# Tuning a minibinder against a Rhabditida protein

The starting design is a 64-residue minibinder with three helices and a long tail, lying across a largely helical site on its target, a polysaccharide biosynthesis domain-containing protein from Rhabditida. All structures and binding outcomes here are computed predictions, with no assay behind them.

Target sequence: MSDIATQFNDAQNYINDPNIEIAWAIKASEYSSVHMNILMSVETTKLKLNKFQDDVYKYFREVFPDMDVFEINEVKLKGENKEKWRQFCEHFKETVDDYNFGTMLRIKADGIYDEANTIITQKVIFLAIEGARNIEGINEKFKEKYKLLYNQNNSDGNA

Starting binder: MRERLKILFEKIKDGSLSKSEKKFYRKEIIKVLLKFNPAELKEIRREFLPEQYKNVSGYIPSFN

Here is the predicted structure of the unmutated complex.
């Protein structure tokens, strides 16, 4: 069975070439940095993460009408909701390019990407959660906090 | 930060690492990488990756 937890474990098991691991980590970090810069720069309630965002959001709220998207419950994501999320992702298999590609997702919407606030998940799950955070106004609410945290993280850490 | 990143990249290349150790070093690498801006990340990619791995990000089966 291919699921988020299984895919993550399979990635660790199959990586016999550490340069693939390094390449992914750099690319994921580039994308997360681009994502935060966009969130700080644009009106996020109008931001489209991809051309299928409205379809992804509509289906997300059909499947998860009451899920709190401010903070991800990682235990439920990898546990009781694991099969439901797997089926959700498979729904977009023919629609979203690289639908199950590993990517980073912030745990809490009021923070930036850092080790404590980042999980690895599938692209479609990222699109669903971050799309909802945009559409529901959550990312716009915390935009100024992102600017503060991002400047502290980059300025103080690069001396 | 670049020297720490170089050390971590060397650590993750150790073929004898357990799954737990690989997970630890992956998290440490990500923690360091998340402090760099996109221009710095682009230079890190050029510095630390052989050319054949430049376009690997479009296909990483381990995360499917």
């Amino acid at each position: 069975m291919s699921d988020i937890a299984t895919q993550f474990n399979d990635a660790q098991n199959y990586i016999n070439d550490p340069n693939i691991e390094i390449a992914w980590a750099i690319k994921a970090s580039e994308y997360s940095s681009v994502h935060m810069n966009i969130l700080m720069s644009v009106e996020t309630t109008k931001l489209k993460l991809n051309k299928f965002q409205d379809d992804v959001y509509k289906y997300f709220r059909e499947v998860f009408p009451d899920m709190d998207v401010f903070e991800i419950n990682e235990v439920k994501l990898k546990g009781e909701n694991k099969e439901k999320w797997r089926q959700f992702c498979e729904h977009f298999k023919e629609t979203v390019d690289d639908y199950n590609f590993g990517t980073m997702l912030r745990i809490k919407a009021d923070g930036i990407y850092d080790e404590a606030n980042t999980i690895i998940t599938q692209k479609v799950i990222f699109l669903a959660i971050e799309g909802a955070r945009n559409i529901e106004g959550i990312n716009e609410k915390f935009k100024e906090k992102y600017k503060l945290l991002y400047n502290q993280n980059n300025s103080d850490g690069n001396a | 930060m670049r020297e720490r990143l170089k050390i971590l990249f060397e650590k993750i290349k150790d073929g004898s690492l357990s799954k737990s150790e690989k997970k630890f070093y992956r998290k440490e690498i990500i923690k360091v990488l998340l402090k760099f801006n996109p221009a710095e990340l682009k230079e890190i990619r050029r510095e630390f990756l052989p050319e054949q791995y430049k376009n690997v990000s479009g296909y990483i089966p381990s995360f499917n």

The binder's first helix rests Phe9 and Ile12 on target Ile22. Its second sets Ile30 against target Trp24 and Met104, and its third lays Leu41, Ile44 and Arg45 along the target helix from Ile26 to Glu30. The tail reaches target Asp17, Trp24 and Phe101. Each round mutates the parent, the best design so far, and is judged against it.

## Round 1: K23E + L34Y

What do K23E and L34Y do in the second helix? They are predicted to destabilize the complex, so the parent stays. Binder Leu34 rests on target Asp114, while tyrosine also reaches Met104 and Tyr113 and hydrogen-bonds to Thr118. Position 23 has no steady contact either way, and binder Phe63 leaves target Trp24. A bigger local footprint does not guarantee a better design.

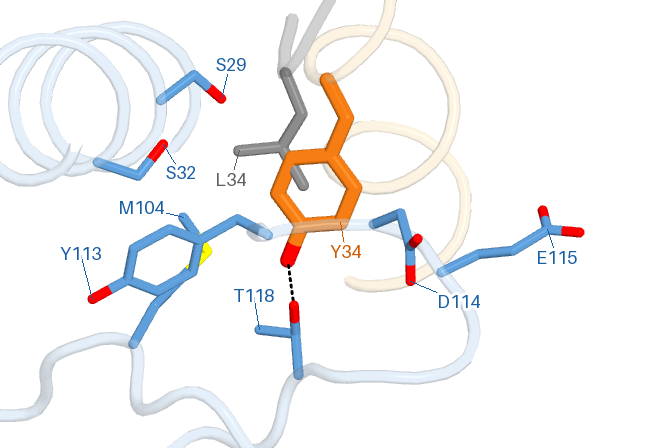
L34Y, with the old side chain in gray, the new in orange, and target residues including Met104, Tyr113, Asp114 and Thr118 in blue. In every panel, a dashed line is a polar contact in that particular model; a bond that most other predictions lack is treated as absent in the text.

## Round 2: K22R + I60G

How does K22R fare alongside I60G? The pair is predicted to stabilize the complex and is carried forward. In the second helix, Arg22 brushes target Ile15, as lysine did, and also Pro18. In the tail, Gly60 gives up isoleucine's packing on target Trp24 and Phe101. The binder shifts, bringing its Tyr59 onto target Tyr31 and Thr103 and moving its Phe63 from target Trp24 and Ile120 to Ile38. Glycine's flexibility may let the tail resettle, though either mutation could be responsible.

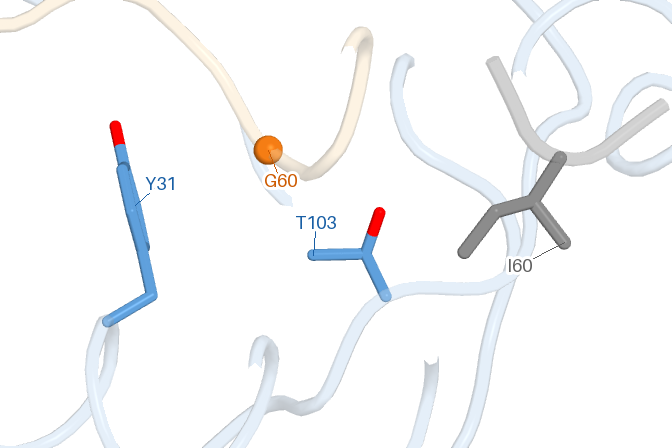
I60G near target Tyr31 and Thr103, with the old binder laid onto the new pose.

## Round 3: F9Y + K42L

What follows from F9Y and K42L, in the first and third helices? They are predicted to destabilize the complex severely and are dropped. In the parent, Phe9 sits on target Ile22 and Lys42 grazes target Glu30. The variant cannot be placed reliably, so its contacts are unknown. A hydroxyl may be unwelcome at a hydrophobic contact, or the positive charge near a glutamate may be missed.

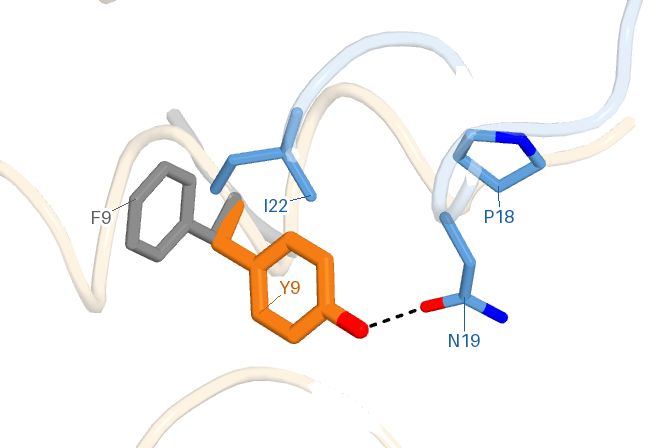
F9Y beside target Pro18, Asn19 and Ile22.

## Round 4: S62N

Does S62N in the tail make a difference? Predicted stability is about the same, and the parent is kept. Ser62 skims target Tyr31 and Lys48 to Asn50, whereas asparagine, in a shifted pose, lies loosely near Asn100 to Gly102. Binder Gly60 gains a backbone hydrogen bond with target Gly102, and binder Phe63 trades target Ile38 for Glu21 and Trp24. The tail seems to have comparable ways of settling.

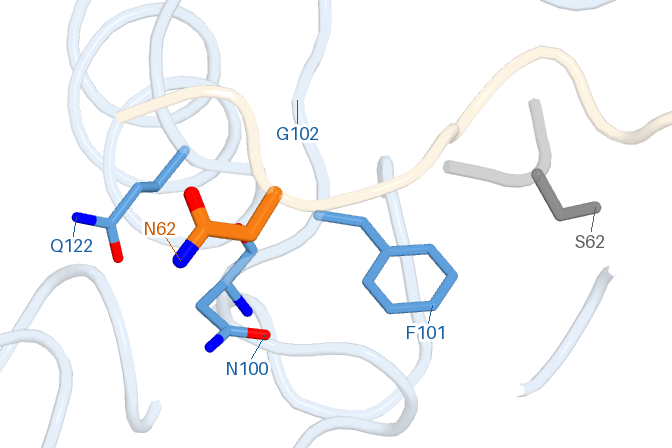
S62N near target Asn100, Phe101, Gly102 and Gln122, with the old binder laid onto the new pose.

## Round 5: S57Y + S62T

What if the tail takes both S57Y and S62T? This is predicted to destabilize the complex, so both serines stay. Tyr57 finds target Phe101, where serine had no steady partner, while Thr62 loses serine's faint contacts. Binder Ile12 also leaves target Glu21, and binder Tyr59 leaves target Thr103. Those losses may outweigh the new aromatic contact.

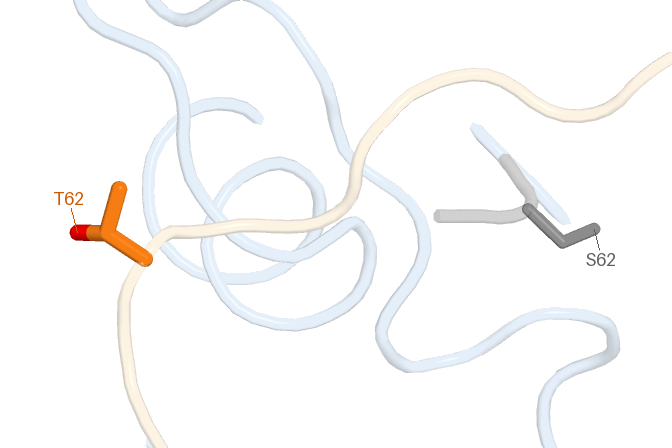
S62T, with the old binder laid onto the new pose and no target residue close enough to draw.

## Round 6: L33A + S57F

How do L33A and S57F work together? The prediction is a destabilized complex, and neither is kept. In the second helix, Leu33 covers target Ala25 and Ile26, but alanine scarcely reaches Ile26 and Ser29. Binder Phe57 adds only glancing contacts around target Trp24. The pose shifts, and binder Tyr59 loses target Tyr31. Removing leucine's hydrophobic bulk is a plausible cause.

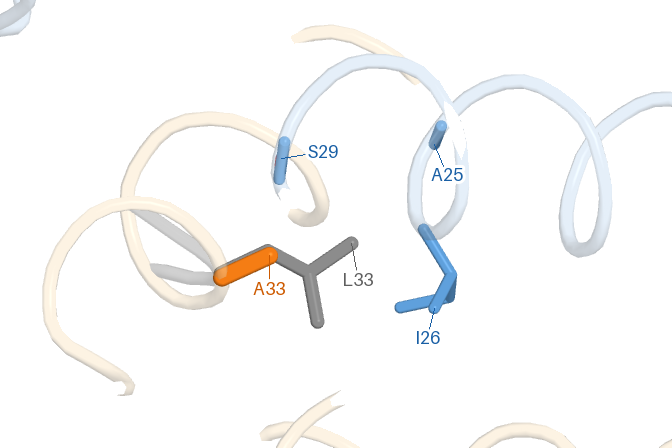
L33A opposite target Ala25, Ile26 and Ser29.

## Round 7: P38L

What does P38L do in the third helix? It is predicted to stabilize the complex and joins the parent. Proline sits on target Ser33, while leucine lies against Glu30 and Val34, probably covering this helical surface better with its longer hydrophobic side chain. Elsewhere, binder Phe9 gains target Ile26 and the backbone of binder Leu34 hydrogen-bonds to target Asn153. The gain comes despite binder Tyr59 leaving target Tyr31 and Thr103, and binder Glu28 approaching the like-charged target Glu115.

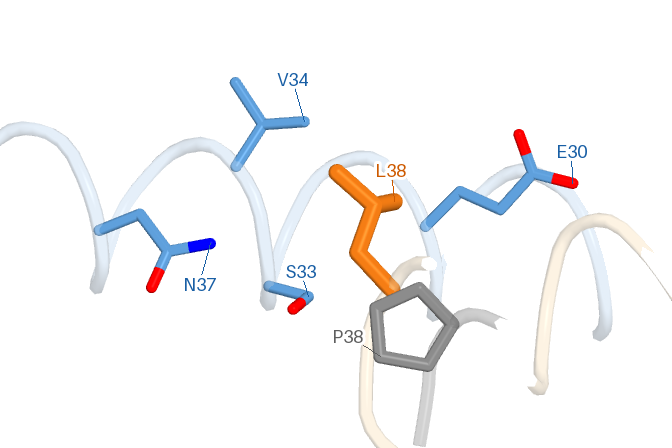
P38L among target Glu30, Ser33, Val34 and Asn37.

## Round 8: R22P + S57G

Where do R22P and S57G lead? Together they are predicted to destabilize the complex, and the parent stands. Binder Arg22 now leans on target Asn16 and forms a salt bridge with Glu21. Proline keeps neither contact and may also disturb the helix. Binder Gly57, like serine, only grazes target Phe101, making position 22 the likelier cause.

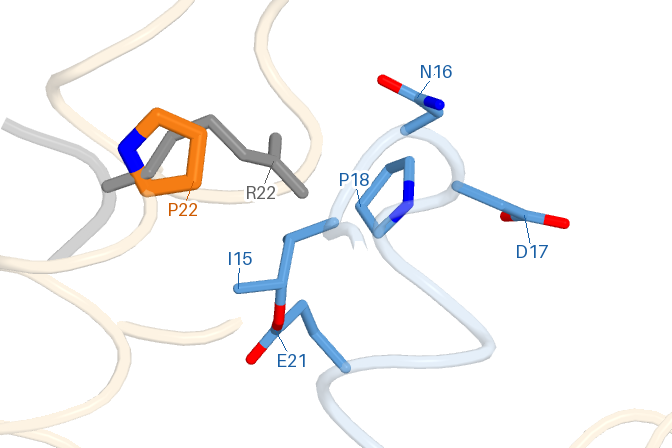
R22P near the target stretch from Ile15 to Pro18, and Glu21.

## Round 9: R22D + N37L

And R22D combined with N37L? A large destabilization is predicted, so both are discarded. No dependable pose emerges to explain it. Aspartate would put a negative charge where binder Arg22 pairs with target Glu21. Leucine, however, replaces a polar loop residue lying close to target Ser33, Tyr150 and Asn154, and could be costly too.

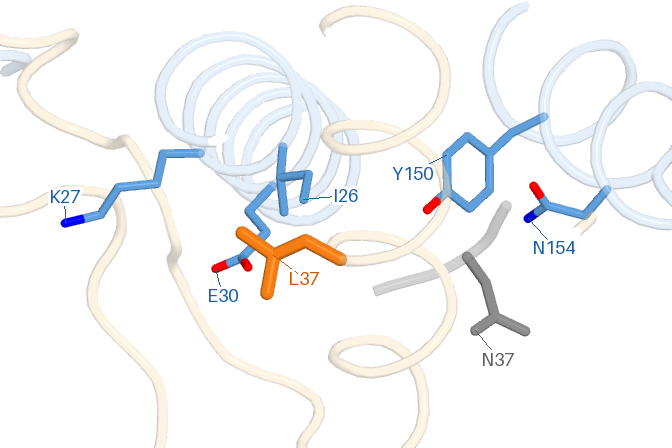
N37L with target Ile26, Lys27, Glu30, Tyr150 and Asn154, the variant laid onto the earlier design's pose.

## Round 10: S62N

How does S62N behave now that the parent carries Leu38? It leaves predicted stability essentially unchanged and is not adopted. Serine's faint contact with target Leu49 gives way to equally light ones around Ala11, Asn100 and Gln122, and binder Phe63 gains target Trp24. Neither small polar side chain appears to anchor the tail.

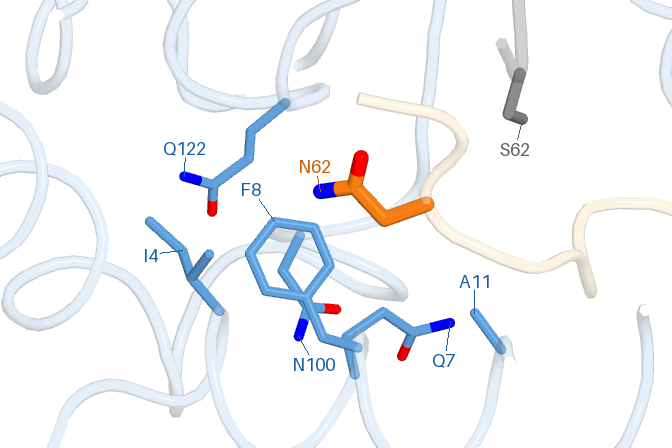
S62N near target Ile4, Gln7, Ala11, Asn100 and Gln122, with the old binder laid onto the new pose.

## Round 11: N37F + Y59Q

What comes of adding a ring with N37F and removing one with Y59Q? The exchange is predicted to destabilize the complex and is set aside. Both original residues touch the target lightly. Phe37 settles on target Asn153 and Asn154, and Gln59 hydrogen-bonds to target Tyr31. Binder Leu34, though, loses its backbone hydrogen bond to target Asn153, perhaps displaced by the ring.

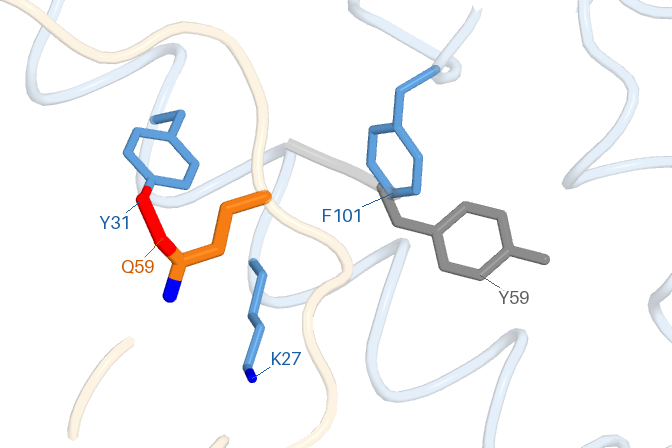
Y59Q near target Lys27, Tyr31 and Phe101, with the old binder laid onto the new pose.

## Round 12: Y59F

Does removing a hydroxyl with Y59F matter? The predicted effect is neutral, so tyrosine remains. Phenylalanine rests on target Phe101, where tyrosine only skirts that residue and others such as Trp24. The hydroxyl seems to contribute little in this parent.

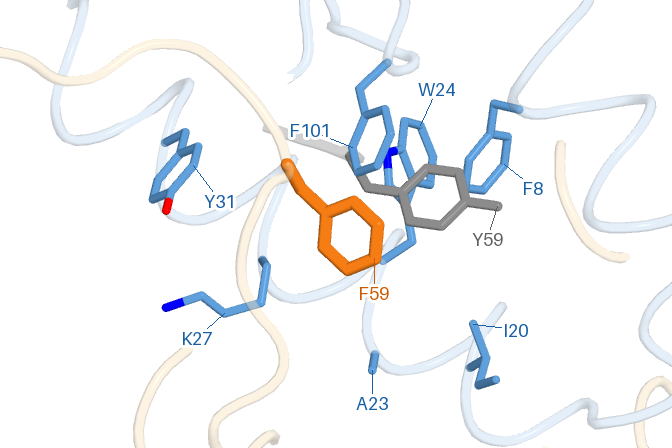
Y59F among target residues including Trp24, Tyr31 and Phe101.

## Round 13: S57F

What does S57F do alone? The complex is predicted to be about as stable as before, and the parent is unchanged. Serine hovers near target Asp98 and Phe101, whereas phenylalanine nestles against Phe8, Ala23 and Trp24. Binder Lys35 also gains a salt bridge with target Asp156. These contacts do not explain the lack of benefit. The result does cast suspicion on L33A in round 6, although that parent differed.

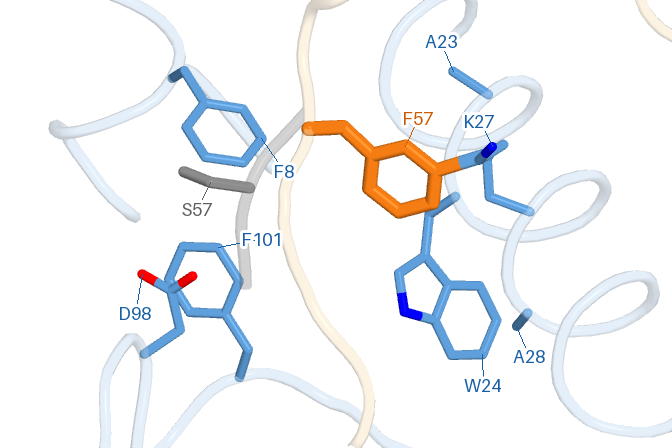
S57F with target residues including Phe8, Ala23, Trp24 and Phe101.

## Round 14: V56I

How does the tail respond to V56I? Predicted stability holds roughly level, and valine stays. Val56 sits on target Ala23, while the larger isoleucine merely brushes Lys27. Binder Arg22 loses its salt bridge to target Glu21, but binder Glu28 moves away from target Glu115, and these changes may offset each other.

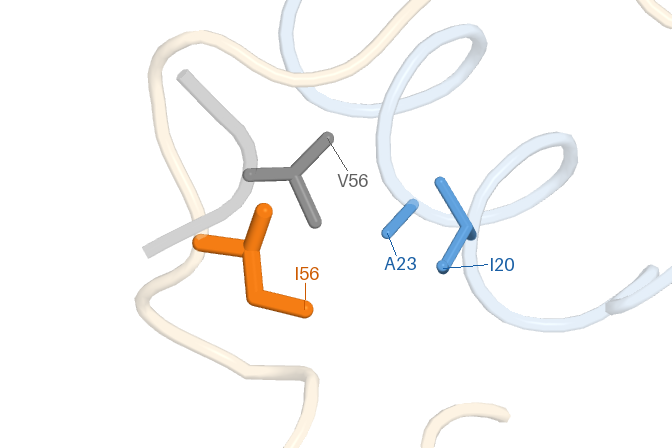
V56I beside target Ile20 and Ala23.

## Round 15: N37L + L38Y

What about the neighbors N37L and L38Y? They are predicted to destabilize the complex greatly, and neither goes forward. Leu37 presses on target Asn154, which asparagine only grazed, and Tyr38 adds target Ser33 to leucine's Glu30 and Val34. Meanwhile, binder Leu34 loses its hydrogen bond to target Asn153, and binder Arg45 its packing on target Glu30. Crowding may be responsible. Hydrophobic replacements for binder Asn37 have repeatedly fared worse, though always with another mutation.

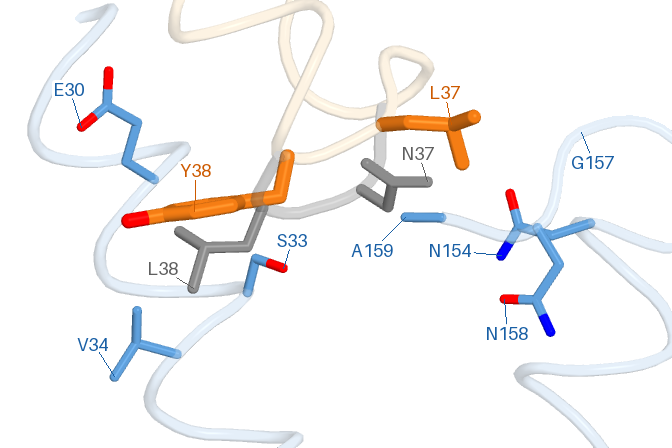
L38Y and N37L with target residues including Glu30, Ser33, Val34 and Asn154.

## Round 16: M1Q + L34H

What is the effect of M1Q with L34H? Destabilization is predicted, so the parent carries on. At the binder's N-terminus, glutamine loosens methionine's contact with target Gly157. His34 keeps leucine's contacts with target Tyr113, Asp114 and Asn153, and swaps Ser29 for Met104. As in round 1, a polar ring may suit this spot less than leucine, but neither round isolates it.

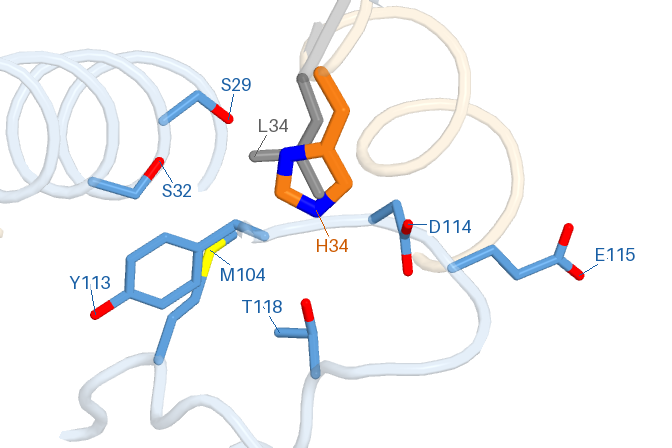
L34H with target residues including Ser29, Met104, Tyr113 and Asp114.

## Round 17: R26I + L49V

How do R26I in the second helix and L49V in the tail play out? They are predicted to stabilize the complex, and both are kept. Binder Arg26 forms a salt bridge with target Glu21, whereas isoleucine packs against Glu21 and Trp24. Val49 retains target Ala23 but gives up leucine's reach to target Ile22 and Ile26. Binder Ile30 gains target Ile120, and binder Leu34 gains target Met104 and Thr118. The second helix may seat more snugly, with its Arg22 still pairing with target Glu21, though the credit belongs to the mutations jointly.

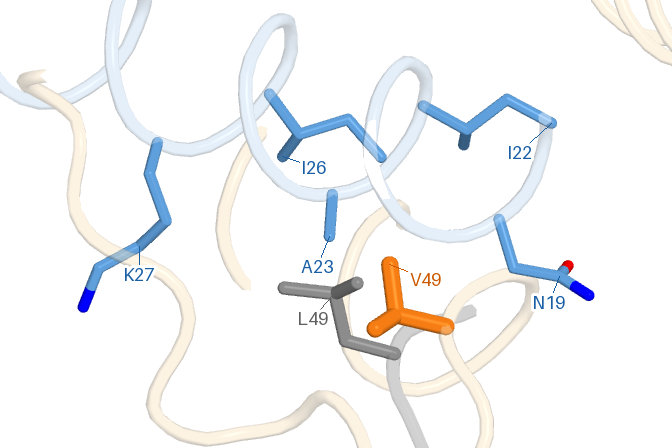
L49V near target Asn19, Ile22, Ala23, Ile26 and Lys27.

## The resulting design: K22R + R26I + P38L + L49V + I60G

The round 17 variant is the best overall, predicted to form a far more stable complex than the starting design, with a confidently modelled interface.

Final binder: MRERLKILFEKIKDGSLSKSERKFYIKEIIKVLLKFNLAELKEIRREFVPEQYKNVSGYGPSFN

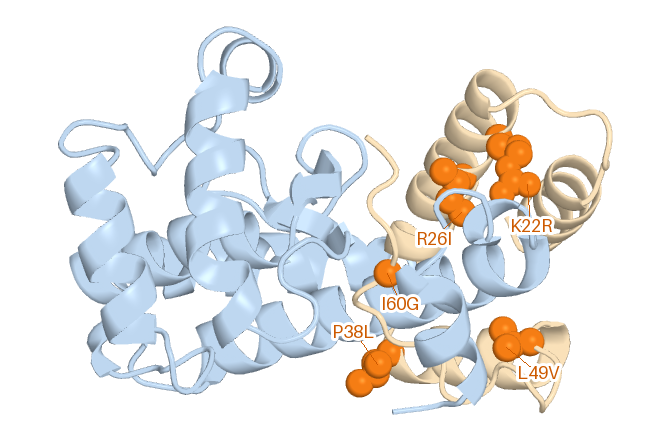
The whole final complex, with the target in pale blue, the binder in pale orange and side chains that differ from the start as orange spheres.

## What this target wants from a binder

The predictions favor hydrophobic side chains along the target helix from Glu21 to Val34. Binder Phe9 and Ile12 cover target Ile22, binder Leu33 and Ile44 meet target Ile26, and binder Ile26 and Ile30 contact target Trp24. Binder Leu34 extends this surface to target Met104 and Tyr113. Leucine at binder position 38, against target Glu30 and Val34, is the only improvement isolated by a single mutation.

Complementary charges accompany that packing: binder Arg22, Lys31 and Arg45 pair with target Glu21, Glu115 and Glu30, respectively. In the favored tail, Tyr53 hydrogen-bonds to target Asp17 and Gly60 lies backbone to backbone with target Gly102. The single mutations tried at binder positions 56, 57, 59 and 62 change little.

The warnings come from paired mutations and are less certain. On the binder, the predictions disfavor proline or aspartate at 22, alanine at 33, polar rings at 34, hydrophobic residues at 37, and tyrosine at 9 or 38. Across the second and third helices, they favor leucine and isoleucine over bulkier rings, even when those rings touch more of the target.